The target is a thioesterase domain-containing protein from Magnoliopsida.

Target sequence: MKSPQSSSSHSPPPWKTEEIDNPLSTMGFEFEELSPEKVAGRLLVTEKCCQPFNVLHGGVSALIAEALASWGAYLACGLKRVAGIHLSIEHLKPADLGDLVFAQATPLRVGRTIQVWEVQLWKTDTSNSNNKFVISTSRVTLLSNLPVPDHAKDVAPTLRKFAKL

Starting nanobody, numbered sequentially along the chain: QVQLVESGGGLVQPGGSLRLSCAASGSISGMITVGWYRQAPGEQRESVASMAYSGNTDYADSVKGRFTISRDNAKNTVALQMNSLKPEDTAVYYCHALRFLRGRFQDYWGQGTQVTVSS

Folding the sequences together gives this model.
């Protein structure tokens, strides 16, 4: 039996979490944690994620960094619109086709209008999960608490309803 | 599982002040938002004040300038300072917290505390 309070005062959007980030879903990224303190997940490196020599494309790493930081910032500002304004990324080690890559975004600063997030991607030794090989490290600066632009209100109503960044 | 318990409600004259407090049984530091809702008899529950993890606040237009939300993550408490109270503020006030957990947004609600503004 459904609680009356949950149905009346909290009509949540009709969306599922996995439908809210099409580029990451297209790459096969799987979220594991979503909170204002940490956004984390994993990616199995498949052919569509790779540059021609069968290593993870650096652009996919940047996509993950931007997306995870944007989700963290969105949650941290109370589900208000955010916009990334800077991304820096250091590509430190390759990840090969078939590797399992972990990603984590954590806040360095959560201000009322500016947030800075750190994103690391890594893989582990198959024989020792404590051995971490950092694939990339990133800093993402975001504006938060932004109004929705008028033109964007008309362009993708279904996507906008689910992506309340 | 987080439990929220409100206190500080009561009877006050118009123009008076009250401070509501909400104690949480667990950490609120990772909540997306914490806040206060109210429901008057025969009315729908409405948002009064909320505070995001970032510290950004939102207030209902009817309470702006009179009510102030605050929180203390170390004590796991959320407070609502209510000044210049009006009869229209008479309602049951509910503490609320929002978290994302296991793929879903989760709402936590207190049991409510009555505020009555009357001569």
């Amino acid at each position: 039996m459904k609680s009356p309070q949950s149905s009346s005062s909290h009509s949540p959007p009709p969306w599922k979490t996995e439908e809210i980030d099409n580029p990451l879903s297209t790459m096969g990224f799987e979220f594991e944690e979503l909170s204002p303190e940490k956004v984390a997940g994993r990616l199995l490196v498949t052919e569509k994620c790779c540059q021609p020599f069968n290593v993870l494309h650096g652009g996919v790493s940047a996509l993950i960094a931007e997306a995870l930081a944007s989700w963290g910032a969105y949650l941290a500002c109370g589900l208000k619109r955010v916009a990334g304004i800077h991304l820096s990324i250091e590509h430190l080690k390759p990840a090969d086709l078939g590797d399992l890559v972990f990603a984590q975004a954590t806040p360095l600063r959560v201000g009322r209008t500016i947030q800075v997030w750190e994103v690391q991607l890594w893989k582990t030794d198959t024989s020792n999960s404590n051995n971490k090989f950092v694939i990339s490290t990133s800093r993402v600066t975001l504006l938060s608490n932004l109004p929705v632009p008028d033109h964007a209100k008309d362009v993708a109503p279904t996507l906008r309803k689910f992506a309340k960044l | 599982q987080v439990q929220l318990v409100e206190s500080g409600g009561g009877l006050v004259q118009p123009g008076g002040s009250l401070r509501l407090s909400c104690a949480a049984s667990g950490s609120i530091s990772g909540m997306i938002t914490v806040g206060w809702y109210r429901q008057a008899p025969g009315e729908q529950r409405e948002s009064v004040a909320s505070m995001a993890y970032s510290g950004n606040t939102d207030y209902a237009d009817s309470v702006k300038g009179r009510f102030t939300i605050s929180r203390d993550n170390a004590k796991n408490t959320v407070a609502l300072q209510m000044n210049s109270l009006k009869p229209e503020d008479t309602a049951v006030y509910y503490c609320h917290a929002l978290r994302f957990l296991r793929g879903r947004f989760q709402d936590y609600w207190g049991q409510g505390t009555q505020v009555t503004v009357s001569s």

All structures and binding effects here are inferred by computation, and none has been observed experimentally.

## Step 1: Ser54→Phe

Ser54→Phe, in the binder's CDR2, comes out far behind the starting design in the prediction. Serine makes two hydrogen bonds to the backbone of target Ala76, one from its main chain and one from its hydroxyl. Phenylalanine loses both and rests against target Pro36, Ala76 and Val110. The pose shifts, and binder Tyr53 loses its packing on Ala76 and Val110. Despite new hydrogen bonds nearby, the ring seems a poor substitute for a small polar group.

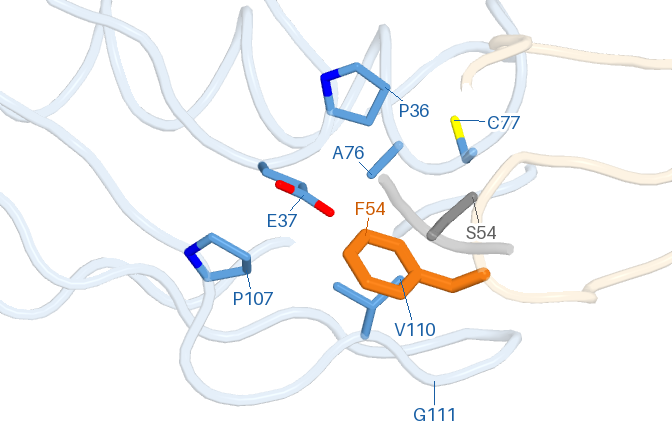
Ser54→Phe near target Pro36, Ala76 and Val110, with the old side chain gray, the new one orange and target residues blue. Throughout, dashed lines are the polar contacts of just the one model drawn; only those that persist from model to model count as bonds in the text.

## Step 2: Met31→Ser, Thr33→His, Tyr53→Met

Two CDR1 mutations, Met31→Ser and Thr33→His, together with Tyr53→Met in CDR2, are far inferior by the score. No reliable pose emerges. Binder Met31 and Thr33 only graze the target, whereas Tyr53 lies against target Pro36, Glu37, Ala76 and Val110 and shares a backbone hydrogen bond with Ala76. Losing that ring is the likeliest cause, though it isn't isolated.

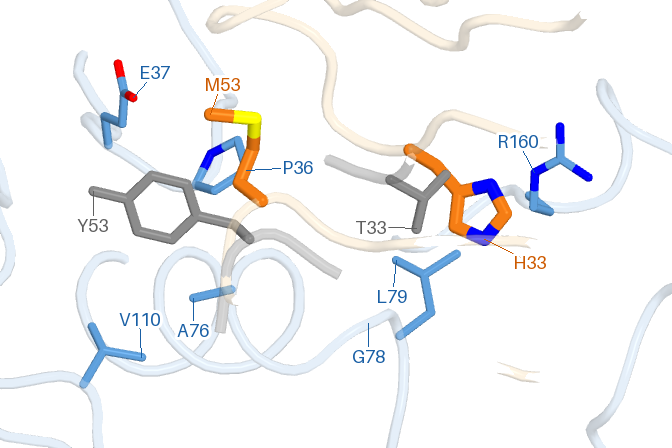
Tyr53→Met and Thr33→His, with target Pro36, Glu37, Ala76, Gly78 and Val110.

## Step 3: Tyr53→Trp, Asp58→Leu, Asp107→Glu

Tyr53→Trp and Asp58→Leu in CDR2, with Asp107→Glu in CDR3, are predicted to diminish binding. The nanobody docks differently, with the tryptophan along target Ser11 through Trp15, away from the tyrosine's site. Leucine cannot keep aspartate's salt bridge to target Lys80 and meets target Glu37 instead, while the new glutamate touches target Leu79. Either CDR2 mutation could have unsettled the original arrangement.

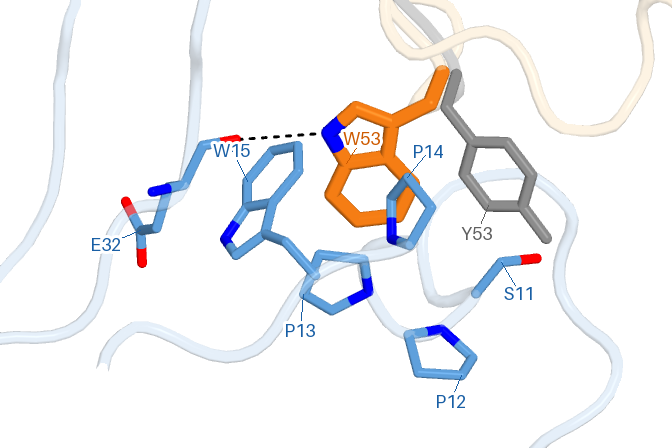
Tyr53→Trp beside target Ser11 through Trp15 and Glu32, with the old binder laid onto the new pose.

## Step 4: Ser54→Leu

With Ser54→Leu alone, the design falls far behind in the prediction. Leucine keeps the main-chain bond to target Ala76 and packs against Ala76, Cys77, Val110 and Gln115, but it has no hydroxyl for the second bond. As the pose shifts, binder Tyr53 leaves Val110 and binder Asn56 loses its hydrogen bond to target Arg112. As with phenylalanine, extra hydrophobic contact apparently fails to repay the disruption.

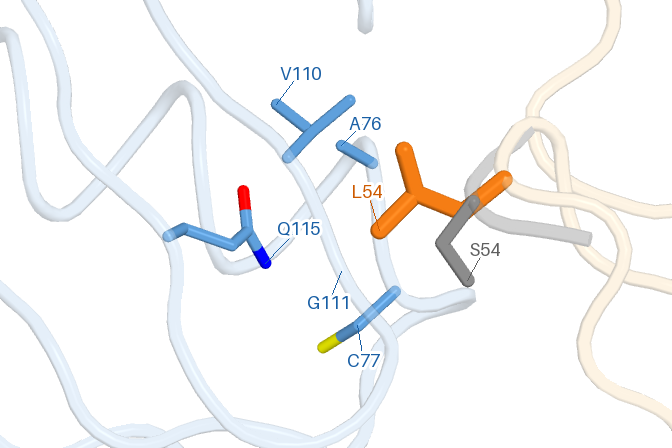
Ser54→Leu among target Ala76, Cys77, Val110 and Gln115.

## Step 5: Gly30→Asn

Gly30→Asn in CDR1 is predicted to diminish binding sharply. The glycine only brushes target Pro36 and Glu37, yet the variant has no dependable pose. So little contact doesn't explain the loss. Asparagine may crowd this edge or alter the loop's shape.

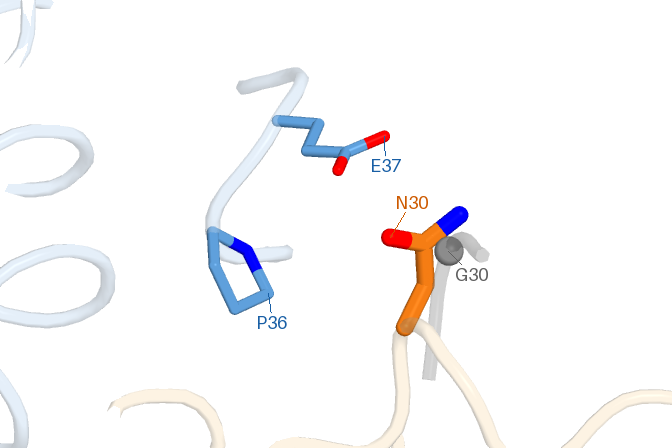
Gly30→Asn next to target Pro36 and Glu37.

## Step 6: Phe105→Ile

By the score, Phe105→Ile in CDR3 is far inferior. Phenylalanine sits against target Leu79, while isoleucine reaches target Leu159 and Phe162, and binder Phe100 also picks up Phe162. These are reasonable hydrophobic pairings, so the contacts leave the drop unexplained. Isoleucine's branch close to the backbone might suit the loop poorly.

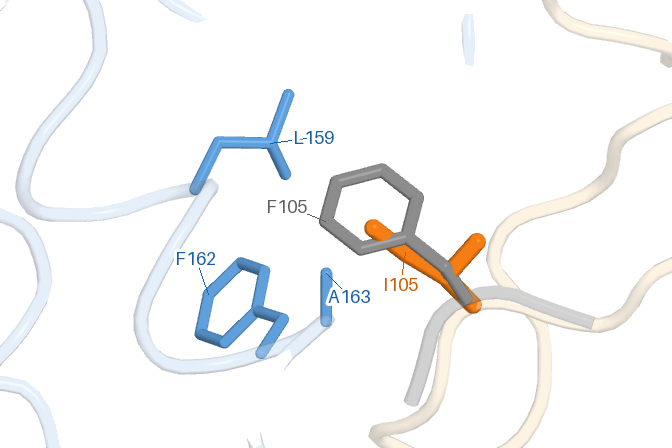
Phe105→Ile with target Leu159, Phe162 and Ala163, the old binder laid onto the new pose.

## Step 7: Ser54→Asn, His96→Phe, Asp107→Lys

Ser54→Asn in CDR2, plus His96→Phe and Asp107→Lys in CDR3, comes out behind in the prediction. Asparagine keeps the main-chain bond to target Ala76, but its side chain bonds to the backbone of target Gly111 instead. The lysine reaches the backbone of target Ala163 and Lys164, and binder position 96 makes no lasting contact either way. Losing serine's hydroxyl bond may again matter, but the three effects can't be separated.

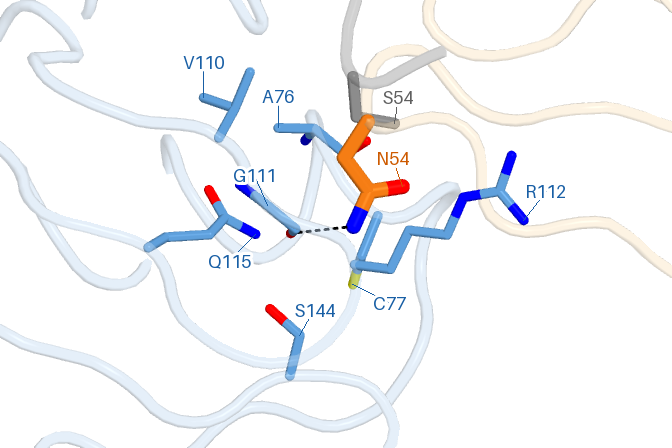
Ser54→Asn with target Ala76, Cys77, Val110 and Gly111.

## Step 8: Ser54→Arg, Asn56→Gly, Asp107→Phe

Combining Ser54→Arg and Asn56→Gly in CDR2 with Asp107→Phe in CDR3 is inferior by the score. In a different pose, arginine bonds to the backbone of target Val110 in place of Ala76. Glycine gives up asparagine's packing and hydrogen bond at target Arg112. The phenylalanine finds target Phe162, which probably cannot offset the loss of two polar anchors.

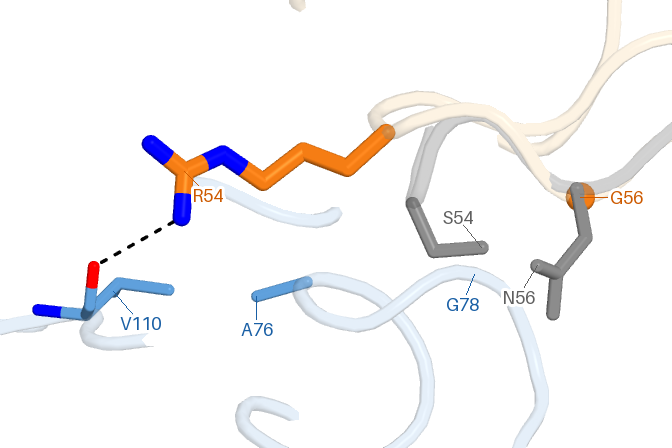
Ser54→Arg and Asn56→Gly near target Ala76, Gly78 and Val110, with the old binder laid onto the new pose.

## Step 9: Gly30→Ser, Thr33→Ile, Tyr53→Phe

Gly30→Ser and Thr33→Ile in CDR1, with Tyr53→Phe in CDR2, are predicted to diminish binding. Serine grazes the target much as glycine does, and isoleucine settles on target Gly78. Phenylalanine still covers target Pro36, Glu37 and Ala76, but the shifted pose lacks the Val110 contact and the backbone bond to Ala76. Tyrosine's hydroxyl may help seat the ring, although the CDR1 mutations could also cause the shift.

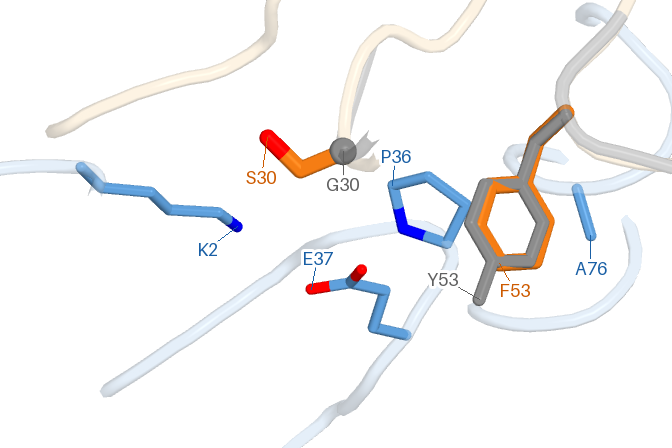
Tyr53→Phe and Gly30→Ser by target Pro36, Glu37 and Ala76, with the old binder laid onto the new pose.

## Step 10: Ser29→Arg, Ile32→Met, Asn56→Gln

Ser29→Arg and Ile32→Met in CDR1, with Asn56→Gln in CDR2, land far behind in the prediction. The variant can't be placed with confidence. Binder Ser29 is peripheral, but binder Ile32 nestles among target Pro36, Leu75, Gly78 and Leu79, and Asn56 holds target Arg112. Longer, more flexible side chains may spoil either fit.

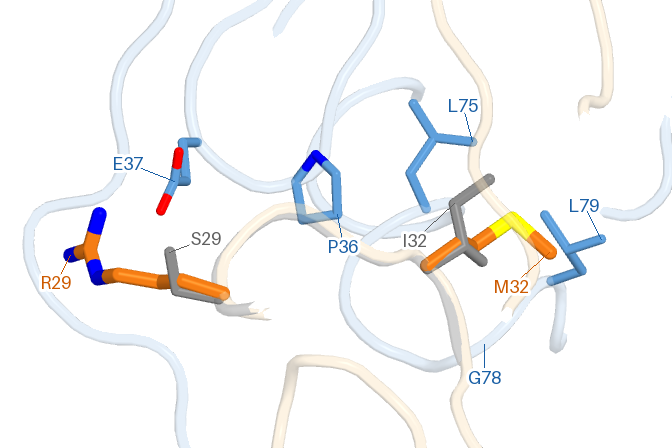
Ile32→Met and Ser29→Arg near target Pro36, Glu37, Leu75 and Leu79, with the variant laid onto the earlier design's pose.

## Step 11: Arg102→Met, Phe105→Leu, Asp107→Gln

Three CDR3 mutations, Arg102→Met, Phe105→Leu and Asp107→Gln, are predicted to boost binding. The pose shifts, binder position 105 moves from target Leu79 to Trp15, and framework Arg45 of the binder meets target Pro4. Positions 102 and 107 lose their charges but have no steady contact before or after. Leucine against tryptophan is a plausible hydrophobic match, though no mutation can take sole credit. This design replaces the start as the running best.

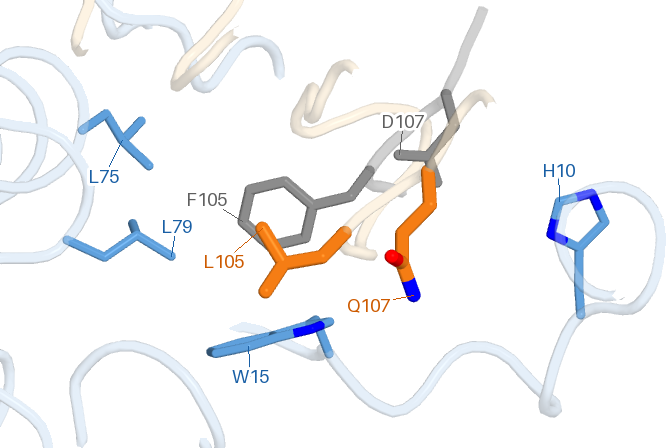
Phe105→Leu and Asp107→Gln with target His10, Trp15, Leu75 and Leu79.

## Step 12: Tyr108→Phe

Tyr108→Phe, at the end of CDR3, is inferior to the new running best by the score. Neither ring holds a steady target contact, but the pose shifts and binder Arg45 leaves target Pro4. Any role for the missing hydroxyl is probably indirect.

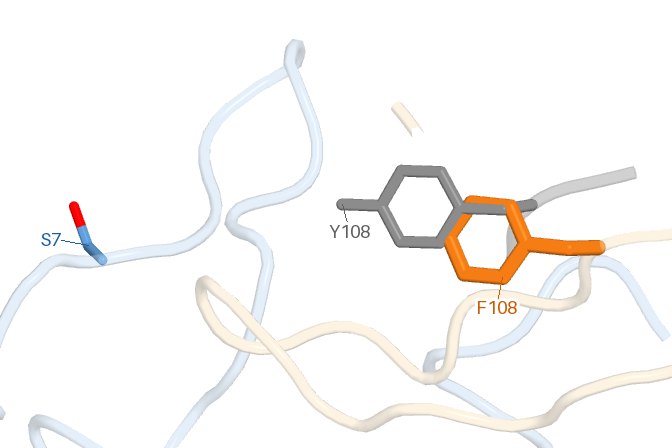
Tyr108→Phe with target Ser7.

## Step 13: Tyr53→Met, Ser54→Leu, Met102→Leu

Tyr53→Met and Ser54→Leu in CDR2, with Met102→Leu in CDR3, are predicted to diminish binding greatly. No credible pose remains. Binder Met102 has no steady contact to lose, while the other two mutations remove the ring and hydroxyl that grip target Ala76. Ser54→Leu is damaging alone in step 4, which points toward CDR2.

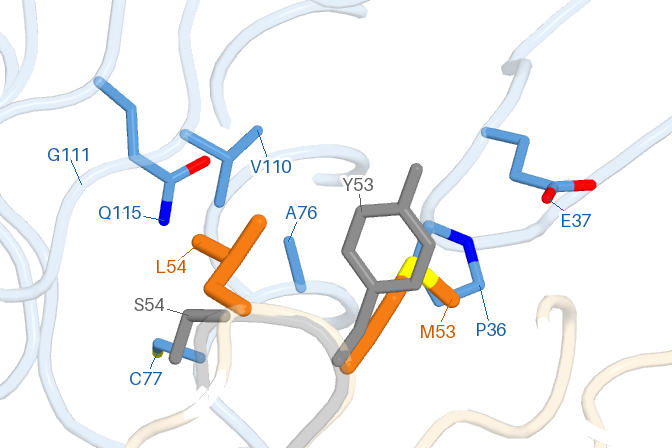
Ser54→Leu and Tyr53→Met around target Pro36, Ala76 and Val110, with the variant laid onto the earlier design's pose.

## Step 14: Tyr53→Lys, Asn56→Asp, Gln106→Asn

Tyr53→Lys and Asn56→Asp in CDR2, with Gln106→Asn in CDR3, come out far behind in the prediction. Again the pose is uncertain. Lysine replaces a broad ring with a charged chain on a largely nonpolar patch. Aspartate might seem suited to target Arg112, but binder Asn56 bonds to that residue's backbone, and a carboxylate cannot donate a hydrogen bond as an amide can. Either could be responsible, while binder Gln106 has no stable contact.

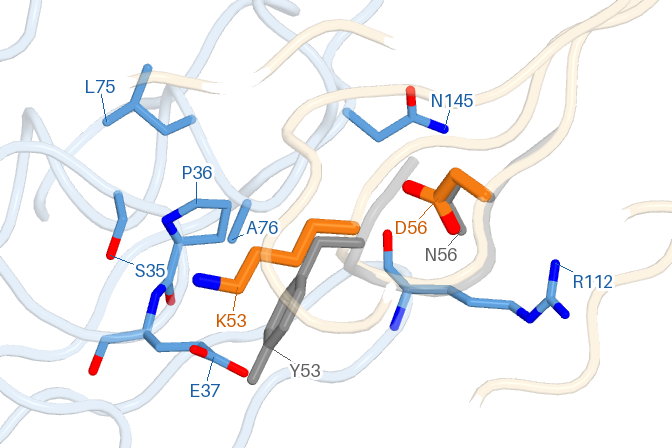
Tyr53→Lys and Asn56→Asp near target Pro36, Glu37, Ala76 and Arg112, with the variant laid onto the earlier design's pose.

## Step 15: Gln106→Tyr

By the score, Gln106→Tyr in CDR3 is inferior. Like the glutamine, the tyrosine finds no lasting partner, and binder Arg45 again loses target Pro4. The contacts offer little explanation beyond that.

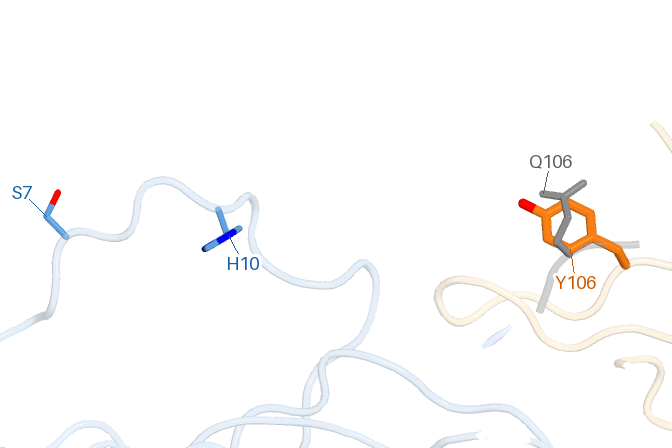
Gln106→Tyr with target Ser7 and His10.

## Step 16: Gly55→Asp

Gly55→Asp in CDR2 comes out about level in the prediction, and the running best stays. Glycine's backbone hydrogen bond to target Arg112 gives way to a glancing contact, with no salt bridge, as the pose shifts. Binder Arg45 loses target Pro4 here too, so that contact alone is unlikely to explain steps 12 and 15.

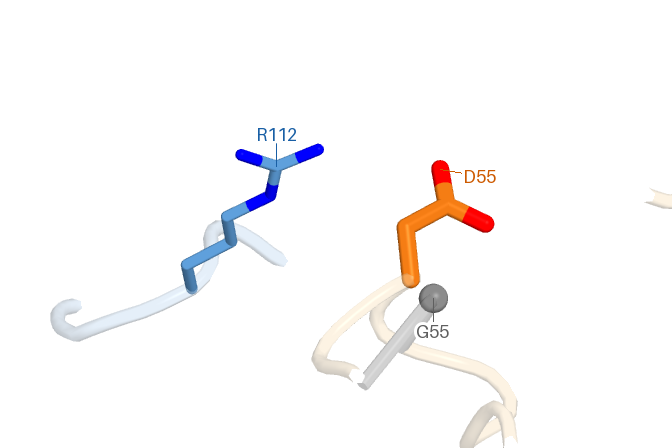
Gly55→Asp beside target Arg112.

## Step 17: Gly103→Thr

Gly103→Thr in CDR3 comes out ahead in the prediction and becomes the running best. Glycine only skims target Trp15, whereas threonine forms a main-chain hydrogen bond with it and packs against Phe31 and Glu32 on a target strand. In the shifted pose, binder Met102 gains a backbone bond with target Leu34, binder Leu98 meets target Phe162, and binder Phe100 meets target Leu75. Binder Ile32 gives up target Gly78. Threonine favors an extended backbone and may steady this flexible loop against the strand.

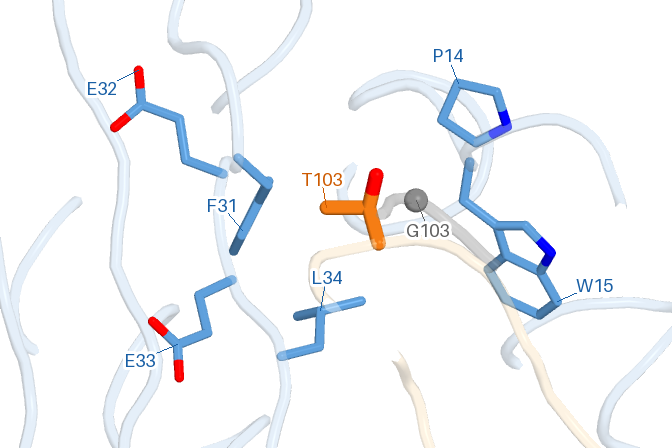
Gly103→Thr with target Trp15, Phe31, Glu32 and Leu34.

## Step 18: Tyr53→Asn

Tyr53→Asn in CDR2 is far inferior by the score. Asparagine retains only target Pro36, losing Glu37, Val110 and both the packing and backbone bond at Ala76. Binder Ile32 regains target Gly78 as the pose shifts, but CDR3 loses its recent contacts with target Phe31, Leu34 and Phe162. This single mutation suggests that the tyrosine helps position the whole nanobody.

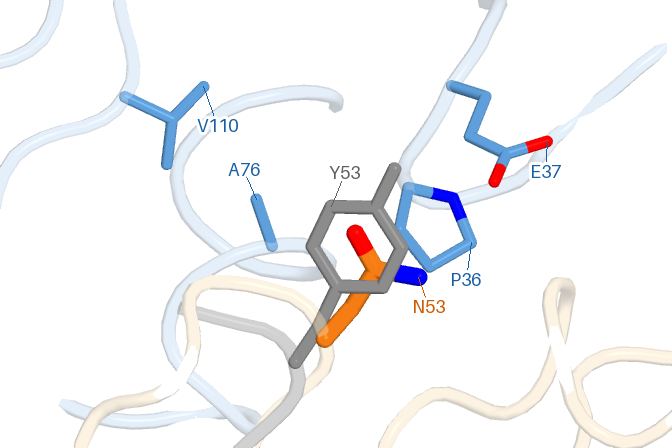
Tyr53→Asn with target Pro36, Glu37, Ala76 and Val110.

## What this target wants

The best design comes from step 17 and carries Arg102→Met, Gly103→Thr, Phe105→Leu and Asp107→Gln. It is far ahead of the start in the prediction, with a confidently modelled interface.

Final sequence: QVQLVESGGGLVQPGGSLRLSCAASGSISGMITVGWYRQAPGEQRESVASMAYSGNTDYADSVKGRFTISRDNAKNTVALQMNSLKPEDTAVYYCHALRFLMTRLQQYWGQGTQVTVSS

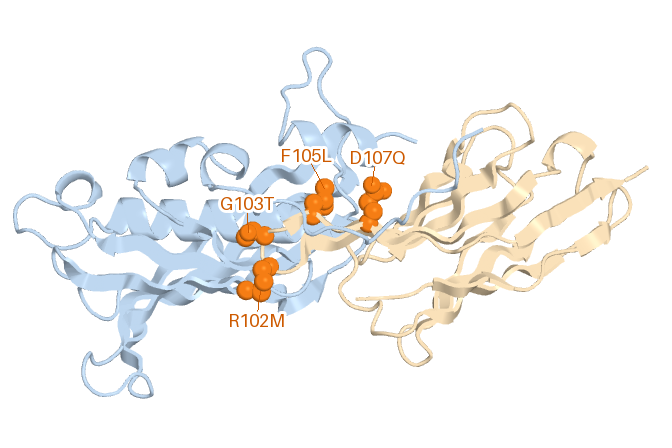
The final complex, with the target pale blue, the binder pale orange and side chains that differ from the start as orange spheres.

The predictions favor keeping the binder's CDR2, with Tyr53 spread over target Pro36, Glu37, Ala76 and Val110, and small, polar Ser54 bonded to the Ala76 backbone. They also favor retaining the amide of Asn56 at target Arg112, the charge of Asp58 at target Lys80, and hydrophobic Ile32 against target Pro36, Leu75 and Leu79, although these three are only ever changed in combination.

In the binder's CDR3, they favor threonine at 103, with backbone bonds from 102 and 103 to target Leu34 and Trp15. Hydrophobic side chains surround these bonds. Binder Phe100 lies against target Trp15, Leu34, Leu75 and Leu159, Leu105 ends up on target Thr158, Leu159 and Phe162, and Leu98 also covers Phe162.

In the binder, the predictions argue against replacing Tyr53, enlarging Ser54, or introducing Asn30, Ile105, Tyr106 or Phe108. New contacts tend not to help when they come at the expense of the CDR2 grip on target Ala76.